Sequence edits to a computed minibinder against a YbaB/EbfC family DNA-binding protein

The target was a YbaB/EbfC family DNA-binding protein from Actinomycetaceae, possibly represented here by a single domain. The binder was a minibinder of 68 residues. All structures and all effects on binding described here came from a structure prediction model; none was measured in a laboratory.

Target sequence: MSLPSVTLDRIESLLRPNDGAVRREGDVLRRSYSDVIVEVRCREKVLSVSAVSPTVLTDRQDLGAALELAAGPDAGRMLAATSVERTETGGRMRAVFDTVITAGATDTQLLRLLRRSLDICASTVTEQDQRIAELAKERQEAAPEGRTAGGEQA

Starting design, the first baseline: MLDPDLTPDERELYRLIRRIQRGNARAYATGDLDPPREEFRRNLERIERILAGYSPEEIWRIIERIFL

In silico complex, binder last:
Amino acid sequence: MSLPSVTLDRIESLLRPNDGAVRREGDVLRRSYSDVIVEVRCREKVLSVSAVSPTVLTDRQDLGAALELAAGPDAGRMLAATSVERTETGGRMRAVFDTVITAGATDTQLLRLLRRSLDICASTVTEQDQRIAELAKERQEAAPEGRTAGGEQA
Amino acid sequence: MLDPDLTPDERELYRLIRRIQRGNARAYATGDLDPPREEFRRNLERIERILAGYSPEEIWRIIERIFL
């Protein structure tokens, strides 16, 4: 016995009555969620949910911190996979949470999966942005402006 | 976070799905939103081969155990 197939049309129908405006652009559903933009795609039996930070990181050390968080030891403990998406002026954090939908899903199963996936992605982006800001503050406190002045002294 | 009593199939499914997630995340980093199709397809085919031995209800329980 098979379950109903998961399609983007079906996901769009499930998301519209519950909260917020959902926009469809080709094969992507987009919406605002907790101050981030989230995206939903269905591709070859994979449900792909992602969130992108509104914060563009332009400072080289902030970008380095973001890359290290995405590849570092804590990355494996996060439910979402993260990366730094390149922009024209720098980068921004993106979180991805994919699952397989090969067997199909009931509406209840699919809605539960979507809500969990959206929460995971949005909270991951928010938490990673906060961690980057904390690391920047730590760097500023650990390295006062004495470096340039130190170069002037003997 | 993973249940230490996961079966070998459940552990392999987690590993393969996480690999797909990381590949998709890397695609955003490079601007290629369509990651290498051969690697993606190979991972998905392995997932489907494992899942073929399970009912839809069992597959849902596996997803719940691993991810929800």

In the predicted complex, helix 1 of the binder lay against the target's strands. Its Gln21 touched target Phe97 and Asp98 and hydrogen-bonded to the backbone of Asp98, Ala25 sat on Ala81 and Val96 with its own backbone bonded to Ser83, and Tyr28 reached Arg41, Arg94 and Val96. Binder Asn24 bonded to Asp98, and Arg18 to the backbone of Met78 and Leu79. Helix 2 placed Phe40 over target Arg43, Glu44 and Val46, with Leu44 beside Glu44 and Ile47 against Val100. Helix 3 and the chain end met a target helix: Trp60 lay on Gln109, Glu64 formed a salt bridge with Arg112, and Leu68 covered Leu113 and Arg116, while Phe67 contacted strand residue Phe97. The target surface was thus mixed, with nonpolar residues set among arginines and a few acids.

Variant 1 combined two edits, Gln21 to Phe in helix 1 and Phe67 to Tyr in helix 3. It underperformed the baseline in silico by a large margin. Phe21 kept its contacts with target Phe97 and Asp98 and added Ala81 and Val96, but the hydrogen bond to the Asp98 backbone was gone. Tyr67 still touched Phe97, and its side chain bonded to that same backbone. The loss of a polar group at position 21 may have mattered, though the pair could not be separated here. The starting design remained the baseline.

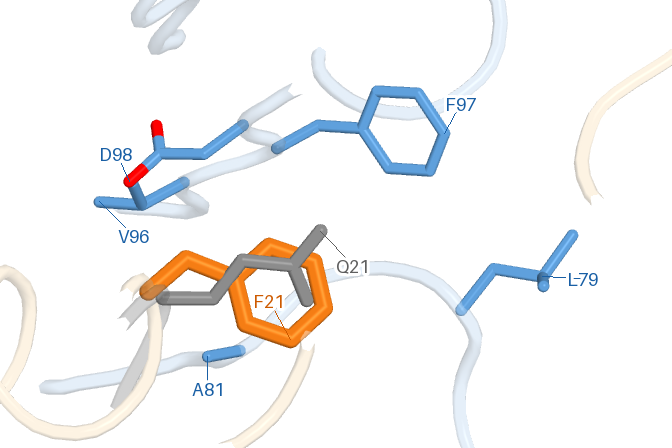
Close-up of Gln21 to Phe, with the old side chain in gray, the new one in orange and target residues Leu79, Ala81, Val96, Phe97 and Asp98 in blue. The close-ups each come from a single predicted structure, whose polar contacts are dashed; the discussion ignores those that don't recur across predictions.

Variant 2 carried Ala25 to Asp in helix 1 and Glu64 to Asp in helix 3, and its predicted affinity fell sharply. The contacts did not make the reason obvious. Asp25 bonded to target Ser83 through its side chain and formed a salt bridge with Arg94, but it lost Ala81 and the backbone bond of Ala25. Asp64 held its salt bridge with Arg112 without the earlier packing. Placing a charge where a small nonpolar residue had been may have carried a cost, but neither edit was tested alone. The baseline did not change.

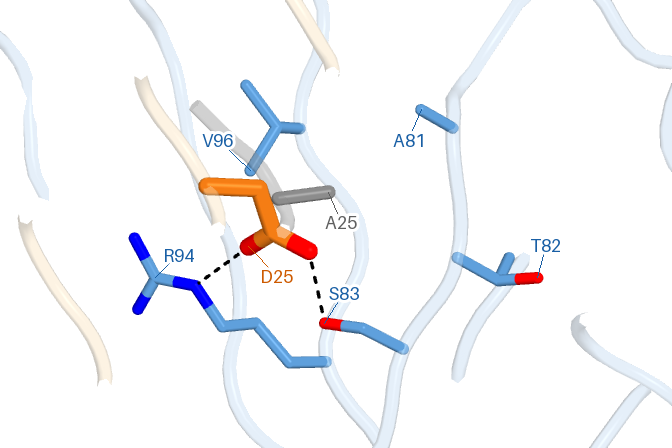
Close-up of Ala25 to Asp, with target residues Ala81, Thr82, Ser83, Arg94 and Val96.

Variant 3 changed Arg22 to Val in helix 1, with essentially no change in predicted affinity. Arg22 had only grazed target Gly76 and Ala81, and Val22 only grazed Ala81. Neighboring Arg18 and Gln21 picked up extra bonds to the target backbone, without a visible gain. The likely reason for the flat result is that this side chain contributed little in either form. The edit was not carried forward.

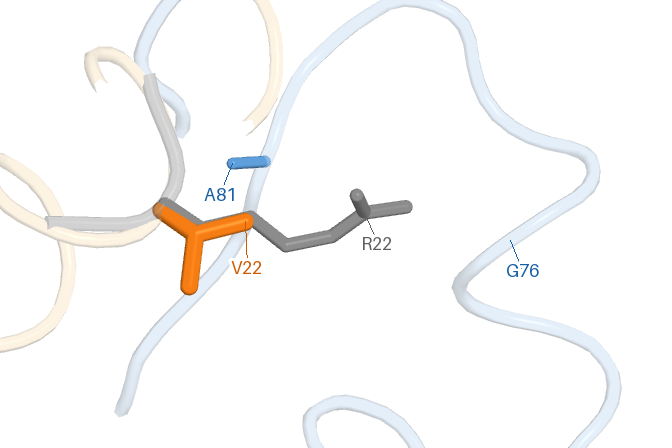
Close-up of Arg22 to Val, with target residues Gly76 and Ala81.

Variant 4 paired Gln21 to Phe with Tyr28 to Asp, both in helix 1, and was expected to reduce affinity greatly. The model no longer placed the binder with confidence, so no new contacts could be read. What was at stake was the bond from Gln21 to the Asp98 backbone and the contacts of Tyr28 with target Arg41, Arg94 and Val96. Losing an aromatic ring and a polar group together may have been too much, but the result assigns no share to either edit. The starting design was kept.

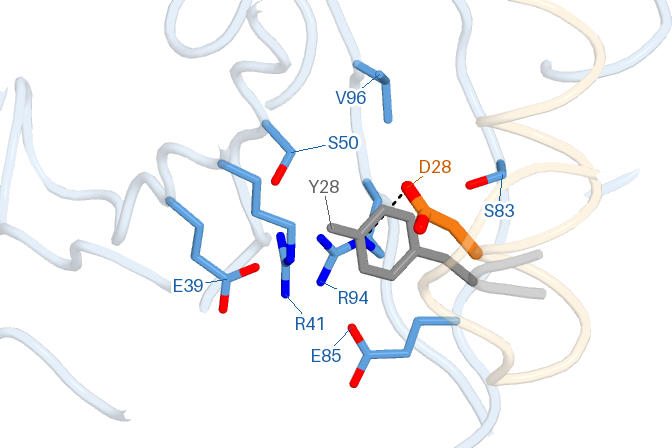
Close-up of Tyr28 to Asp, with target residues Glu39, Arg41, Ser50, Ser83, Glu85, Arg94 and Val96.

Variant 5 replaced Glu48 with Ile in helix 2, and the prediction was practically level with the baseline. Glu48 had made only marginal contact with target Lys45 and Thr102; Ile48 kept a faint touch on Thr102. With so little contact before or after, the side chain probably had little influence. The edit was dropped.

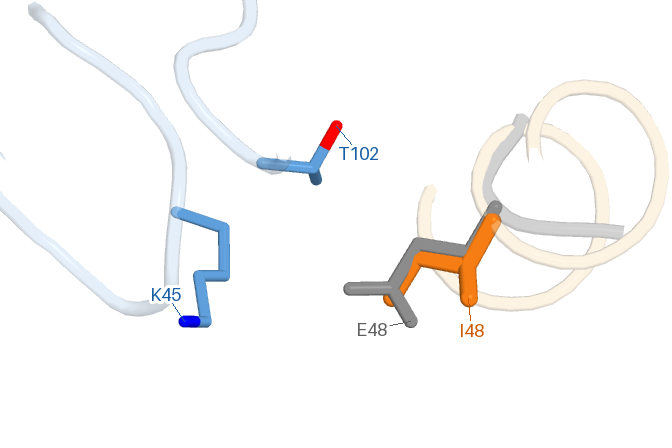
Close-up of Glu48 to Ile, with target residues Lys45 and Thr102.

Variant 6 changed Tyr28 to Glu in helix 1, and predicted affinity held about steady. Tyr28 had bonded to target Arg41 and lain on Arg94 and Val96. Glu28 instead formed salt bridges with Arg41, Arg43 and Arg94 and a hydrogen bond to Ser50. An acid suits this arginine-rich patch, and that gain may have offset the lost aromatic surface. The baseline kept Tyr28.

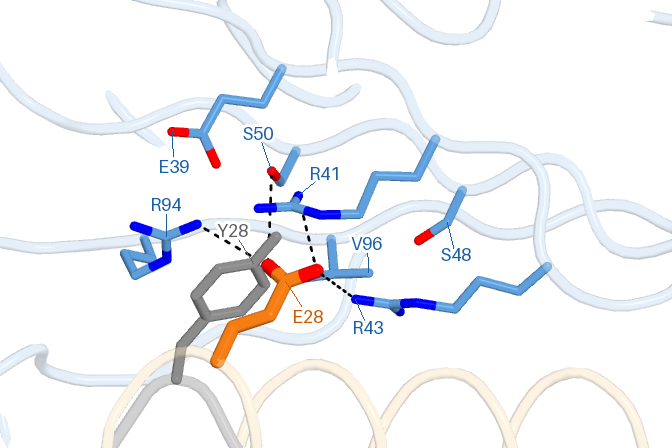
Close-up of Tyr28 to Glu, with target residues Glu39, Arg41, Arg43, Ser48, Ser50, Arg94 and Val96.

Variant 7 joined Gln21 to Glu in helix 1 with Glu48 to Asp in helix 2, and it outperformed the baseline in silico. Glu21 bonded to the backbone of both Ala81 and Asp98, where Gln21 had bonded only to the latter, and it also rested on Ala81, Val96, Phe97 and Asp98. Asp48 still barely met Lys45 and Thr102. The wider reach of Glu21 is the more plausible source of the gain, although the two edits arrived together. Both were carried forward, and this design became the baseline.

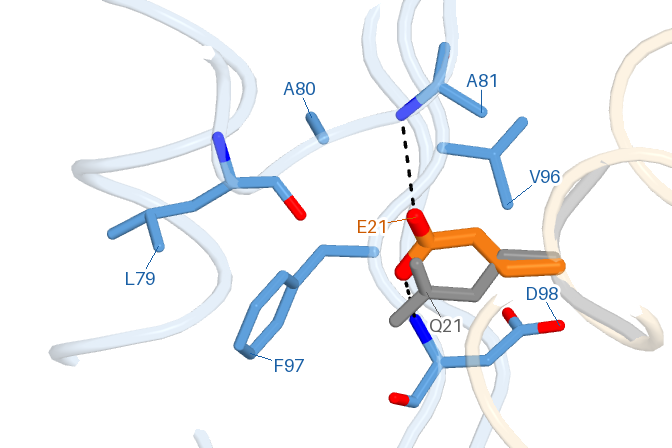
Close-up of Gln21 to Glu, with target residues Leu79, Ala80, Ala81, Val96, Phe97 and Asp98.

Variant 8 made the single edit Phe67 to Tyr in helix 3, with almost no predicted effect. Both residues lay on target Phe97 and Thr99, and both kept a backbone bond to Arg116. Retaining the aromatic ring probably explains the tolerance. On this newer baseline, at least, the edit was harmless, which shifts suspicion for variant 1 toward Phe21. Phe67 was retained.

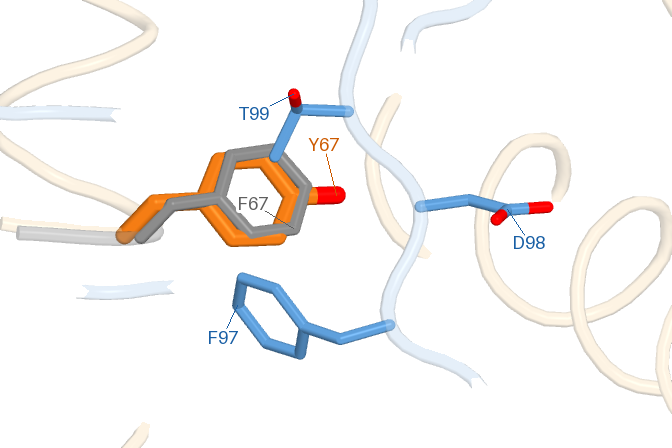
Close-up of Phe67 to Tyr, with target residues Phe97, Asp98 and Thr99.

Variant 9 turned Asp3, in the loop before helix 1, into Asn, and the prediction scarcely moved. Neither side chain had a lasting contact with the target. Contacts of binder Leu51 with Thr102 and Ile63 with Val100 disappeared, evidently at no clear cost. A residue this remote would be expected to matter little. Asp3 stayed.

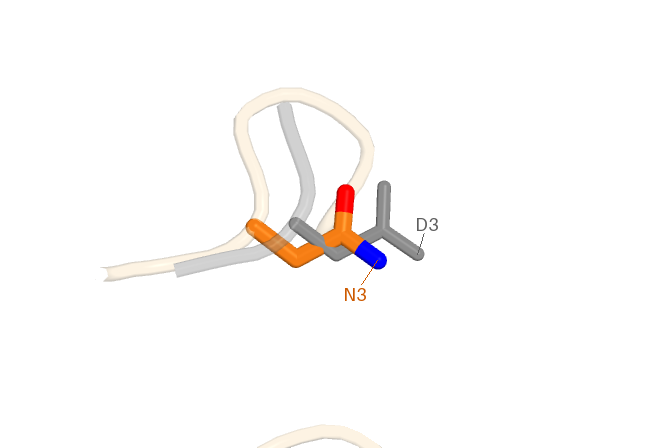
Close-up of Asp3 to Asn, with no target residue close enough to be drawn.

Variant 10 changed Pro36 to Asn in the loop before helix 2, and the predicted effect was positive. Pro36 had no steady contact with the target, whereas Asn36 hydrogen-bonded to Arg43. A polar side chain beside an arginine offers a simple explanation, since proline's side chain cannot form such a bond. Asn36 joined Glu21 and Asp48 in the new baseline.

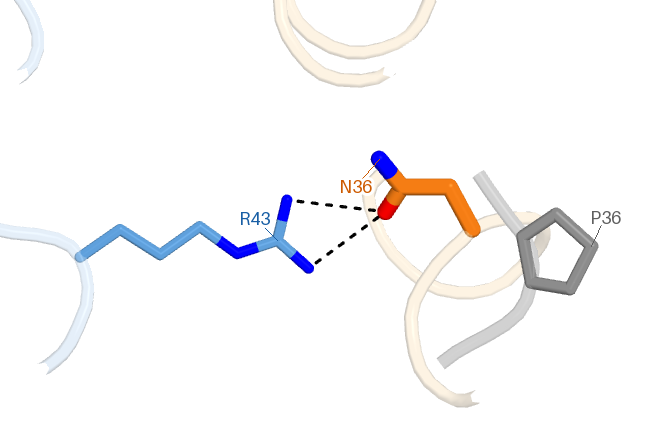
Close-up of Pro36 to Asn, with target residue Arg43.

Variant 11 combined Met1 to Gly at the chain start with Asn24 to Ala in helix 1, and it was predicted to bind less well. Asn24 had hydrogen-bonded to target Arg43 and Asp98; Ala24 only skimmed Val96 and Asp98. Met1 had lightly touched Leu79 and Arg116, and Gly1 touched nothing steadily. The lost polar bonds are a likely cause, but the contribution of Met1 remains open. Neither edit was kept.

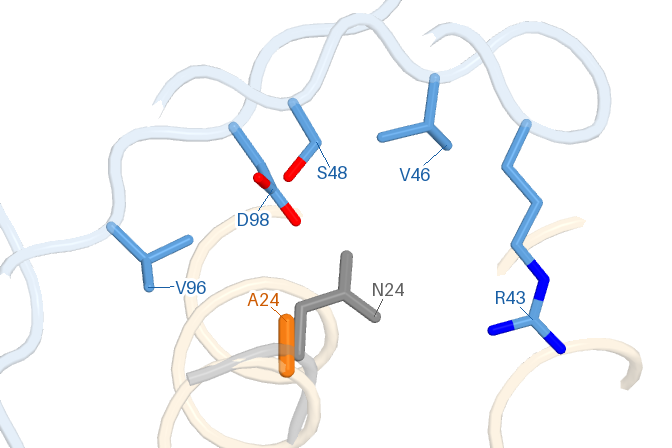
Close-up of Asn24 to Ala, with target residues Arg43, Val46, Ser48, Val96 and Asp98.

Variant 12 exchanged Arg46 for Lys in helix 2, and predicted affinity was nearly identical. Neither side chain made steady contact with the target, and the positive charge was preserved, so a flat result is unsurprising. The baseline retained Arg46.

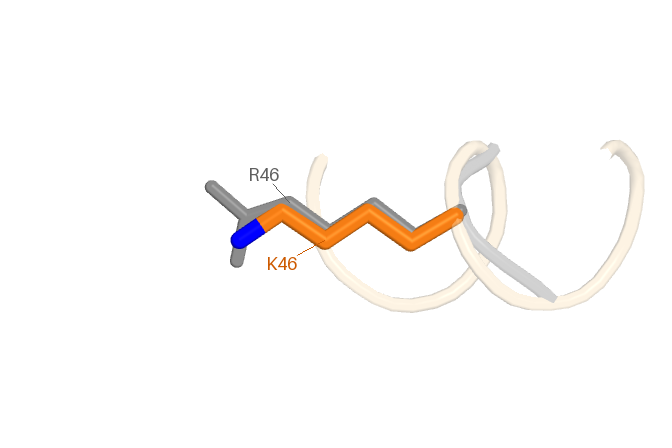
Close-up of Arg46 to Lys, with no target residue close enough to be drawn.

Variant 13 shortened Ile17 to Val in helix 1, and the model again saw no real difference. Ile17 had rested on target Asp98 and Val100, while Val17 kept only Asp98. The backbone bond from Phe67 to Arg116 was also lost. Because both residues are nonpolar and similar in size, the swap was probably mild. Ile17 remained.

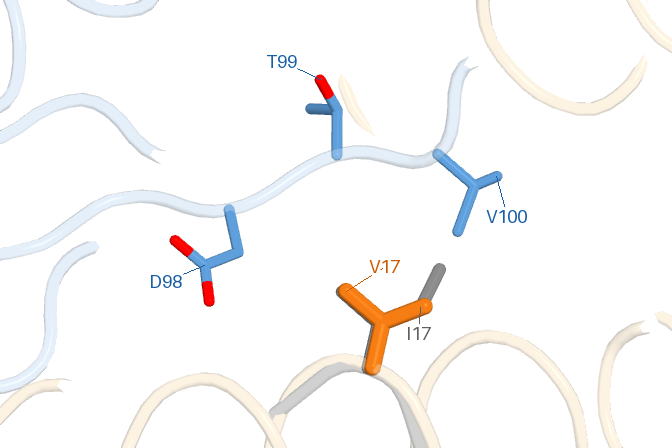
Close-up of Ile17 to Val, with target residues Asp98, Thr99 and Val100.

Variant 14 brought together Tyr28 to Glu in helix 1 and Trp60 to Glu in helix 3, and predicted affinity dropped steeply. No confident placement of the binder survived. Tyr28 had contacted target Arg41, Ser48 and Val96, and Trp60 had covered Gln109 and Leu113. Since Glu28 alone had been neutral on the starting design, the loss of the large aromatic Trp60 is the stronger suspect; the baseline had changed since then, so this is not proof. Both edits were rejected.

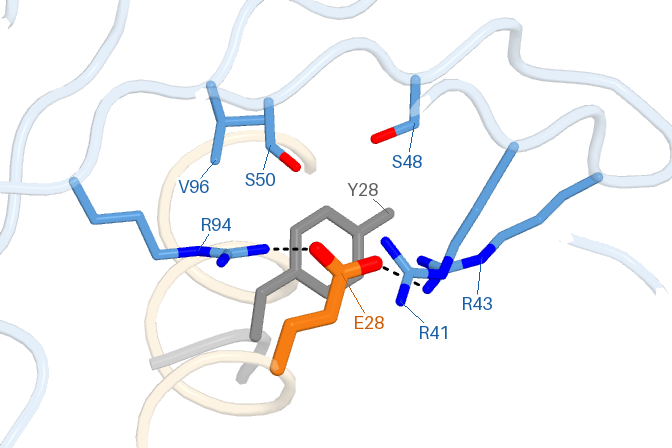
Close-up of Tyr28 to Glu, with target residues Arg41, Arg43, Ser48, Ser50, Arg94 and Val96.

Variant 15 returned Glu21 to Gln in helix 1, and the change was expected to reduce affinity. Gln21 kept Phe97, Asp98 and the bond to the Asp98 backbone, but gave up Ala81 and Val96 along with the second backbone bond. The bond from Asn24 to Arg43 also vanished. This single edit supports a benefit from Glu21 itself, plausibly through its additional polar contact. Glu21 stayed.

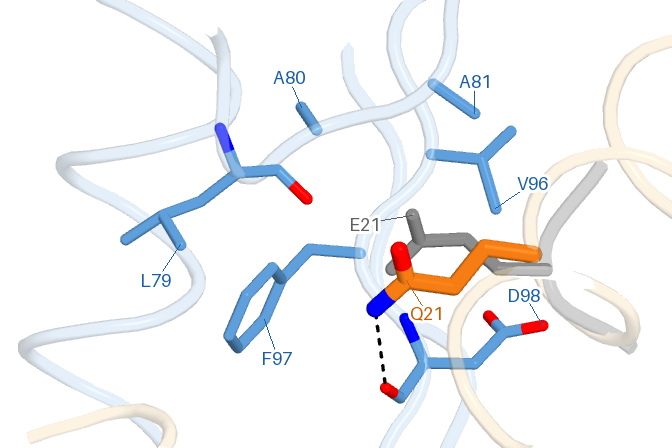
Close-up of Glu21 to Gln, with target residues Leu79, Ala80, Ala81, Val96, Phe97 and Asp98.

Variant 16 returned Asp48 to Glu in helix 2, with a negligible predicted effect. Asp48 had brushed target Thr102, and Glu48 brushed Lys45 and Thr102. The two acids carry the same charge and differ little in size, so they appear interchangeable here. Asp48 was left in place.

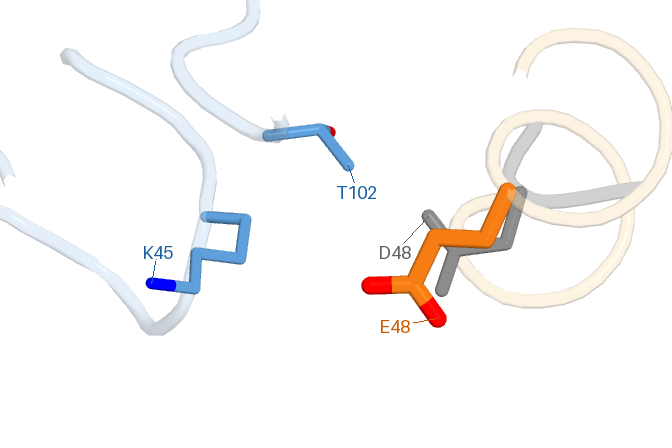
Close-up of Asp48 to Glu, with target residues Lys45 and Thr102.

Variant 17 paired Glu21 to Gln with Phe40 to Ile in helix 2, and it fell far below the baseline in silico. Gln21 bonded to the backbone of Leu79 and Val96 but no longer to that of Asp98. Phe40 had covered target Arg43, Glu44 and Val46; Ile40 held no steady contact. The drop was larger than for Gln21 alone, which suggests that losing the aromatic ring at position 40 added a cost of its own. The baseline was unchanged.

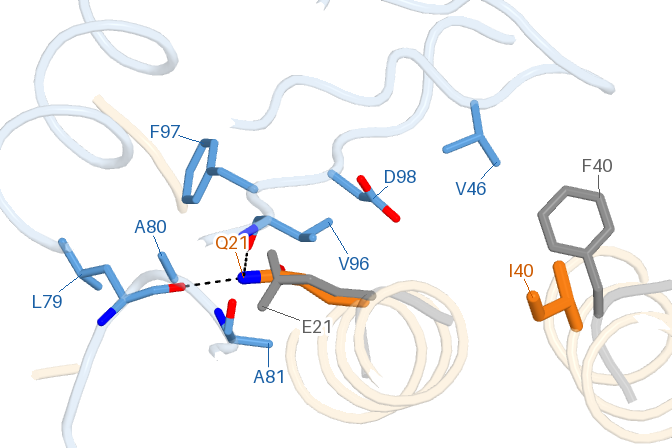
Close-up of Glu21 to Gln and Phe40 to Ile, with target residues Val46, Leu79, Ala80, Ala81, Val96, Phe97 and Asp98.

Variant 18 changed Leu44 to Arg in helix 2, and the predicted effect was negative. Leu44 had rested on target Glu44; Arg44 did the same and added a salt bridge to it. Opposite charges would ordinarily seem favorable, so the contacts do not explain the decline. Leu44 was retained.

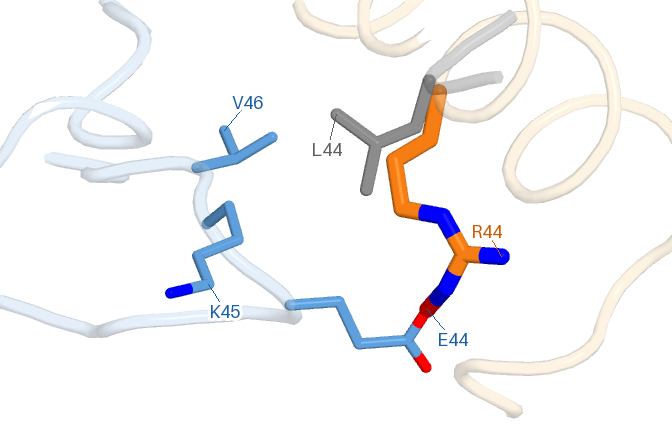
Close-up of Leu44 to Arg, with target residues Glu44, Lys45 and Val46.

The best design overall was therefore the baseline set by variant 10, which differed from the start by Gln21 to Glu, Pro36 to Asn and Glu48 to Asp. It was predicted to bind far better than the starting design, with a confidently modelled interface.

Final design: MLDPDLTPDERELYRLIRRIERGNARAYATGDLDPNREEFRRNLERIDRILAGYSPEEIWRIIERIFL

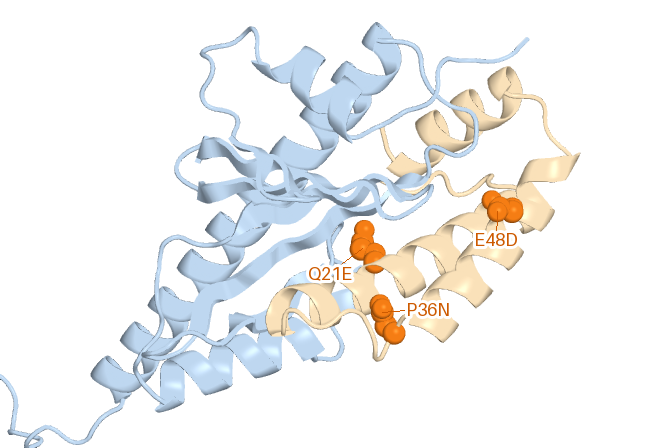
The whole final complex, with the target in pale blue, the binder in pale orange and the side chains that differ from the start as orange spheres.

For this target, the predictions favor a helix 1 with polar side chains at the strand residues around Asp98. Position 21 carried the clearest lesson: Glu was preferred to Gln, and both variants with Phe fared badly, though always alongside another edit. Asn24 appeared useful for reaching Arg43 and Asp98, and Ala25 is best left small and uncharged; both points rest on paired edits. Position 28 accepted Tyr or Glu on the starting design, while Asp appeared only in a failed pair. Near Arg43, a polar Asn at position 36 was favored over Pro.

The predictions also favor broad aromatic residues at positions 40 and 60, with the evidence for Trp60 less direct, and an aromatic residue at 67, where Phe and Tyr were equivalent. Leu44 was preferred to Arg despite the acid opposite, a warning against adding charge merely because a salt bridge looks possible. Positions 3, 22, 46 and 48 tolerated the edits tried, and Ile17 could be trimmed to Val, so these sites offer freedom more than affinity. What to avoid, on this evidence, is giving up backbone-directed hydrogen bonds at position 21 or stripping aromatic surface from helices 2 and 3.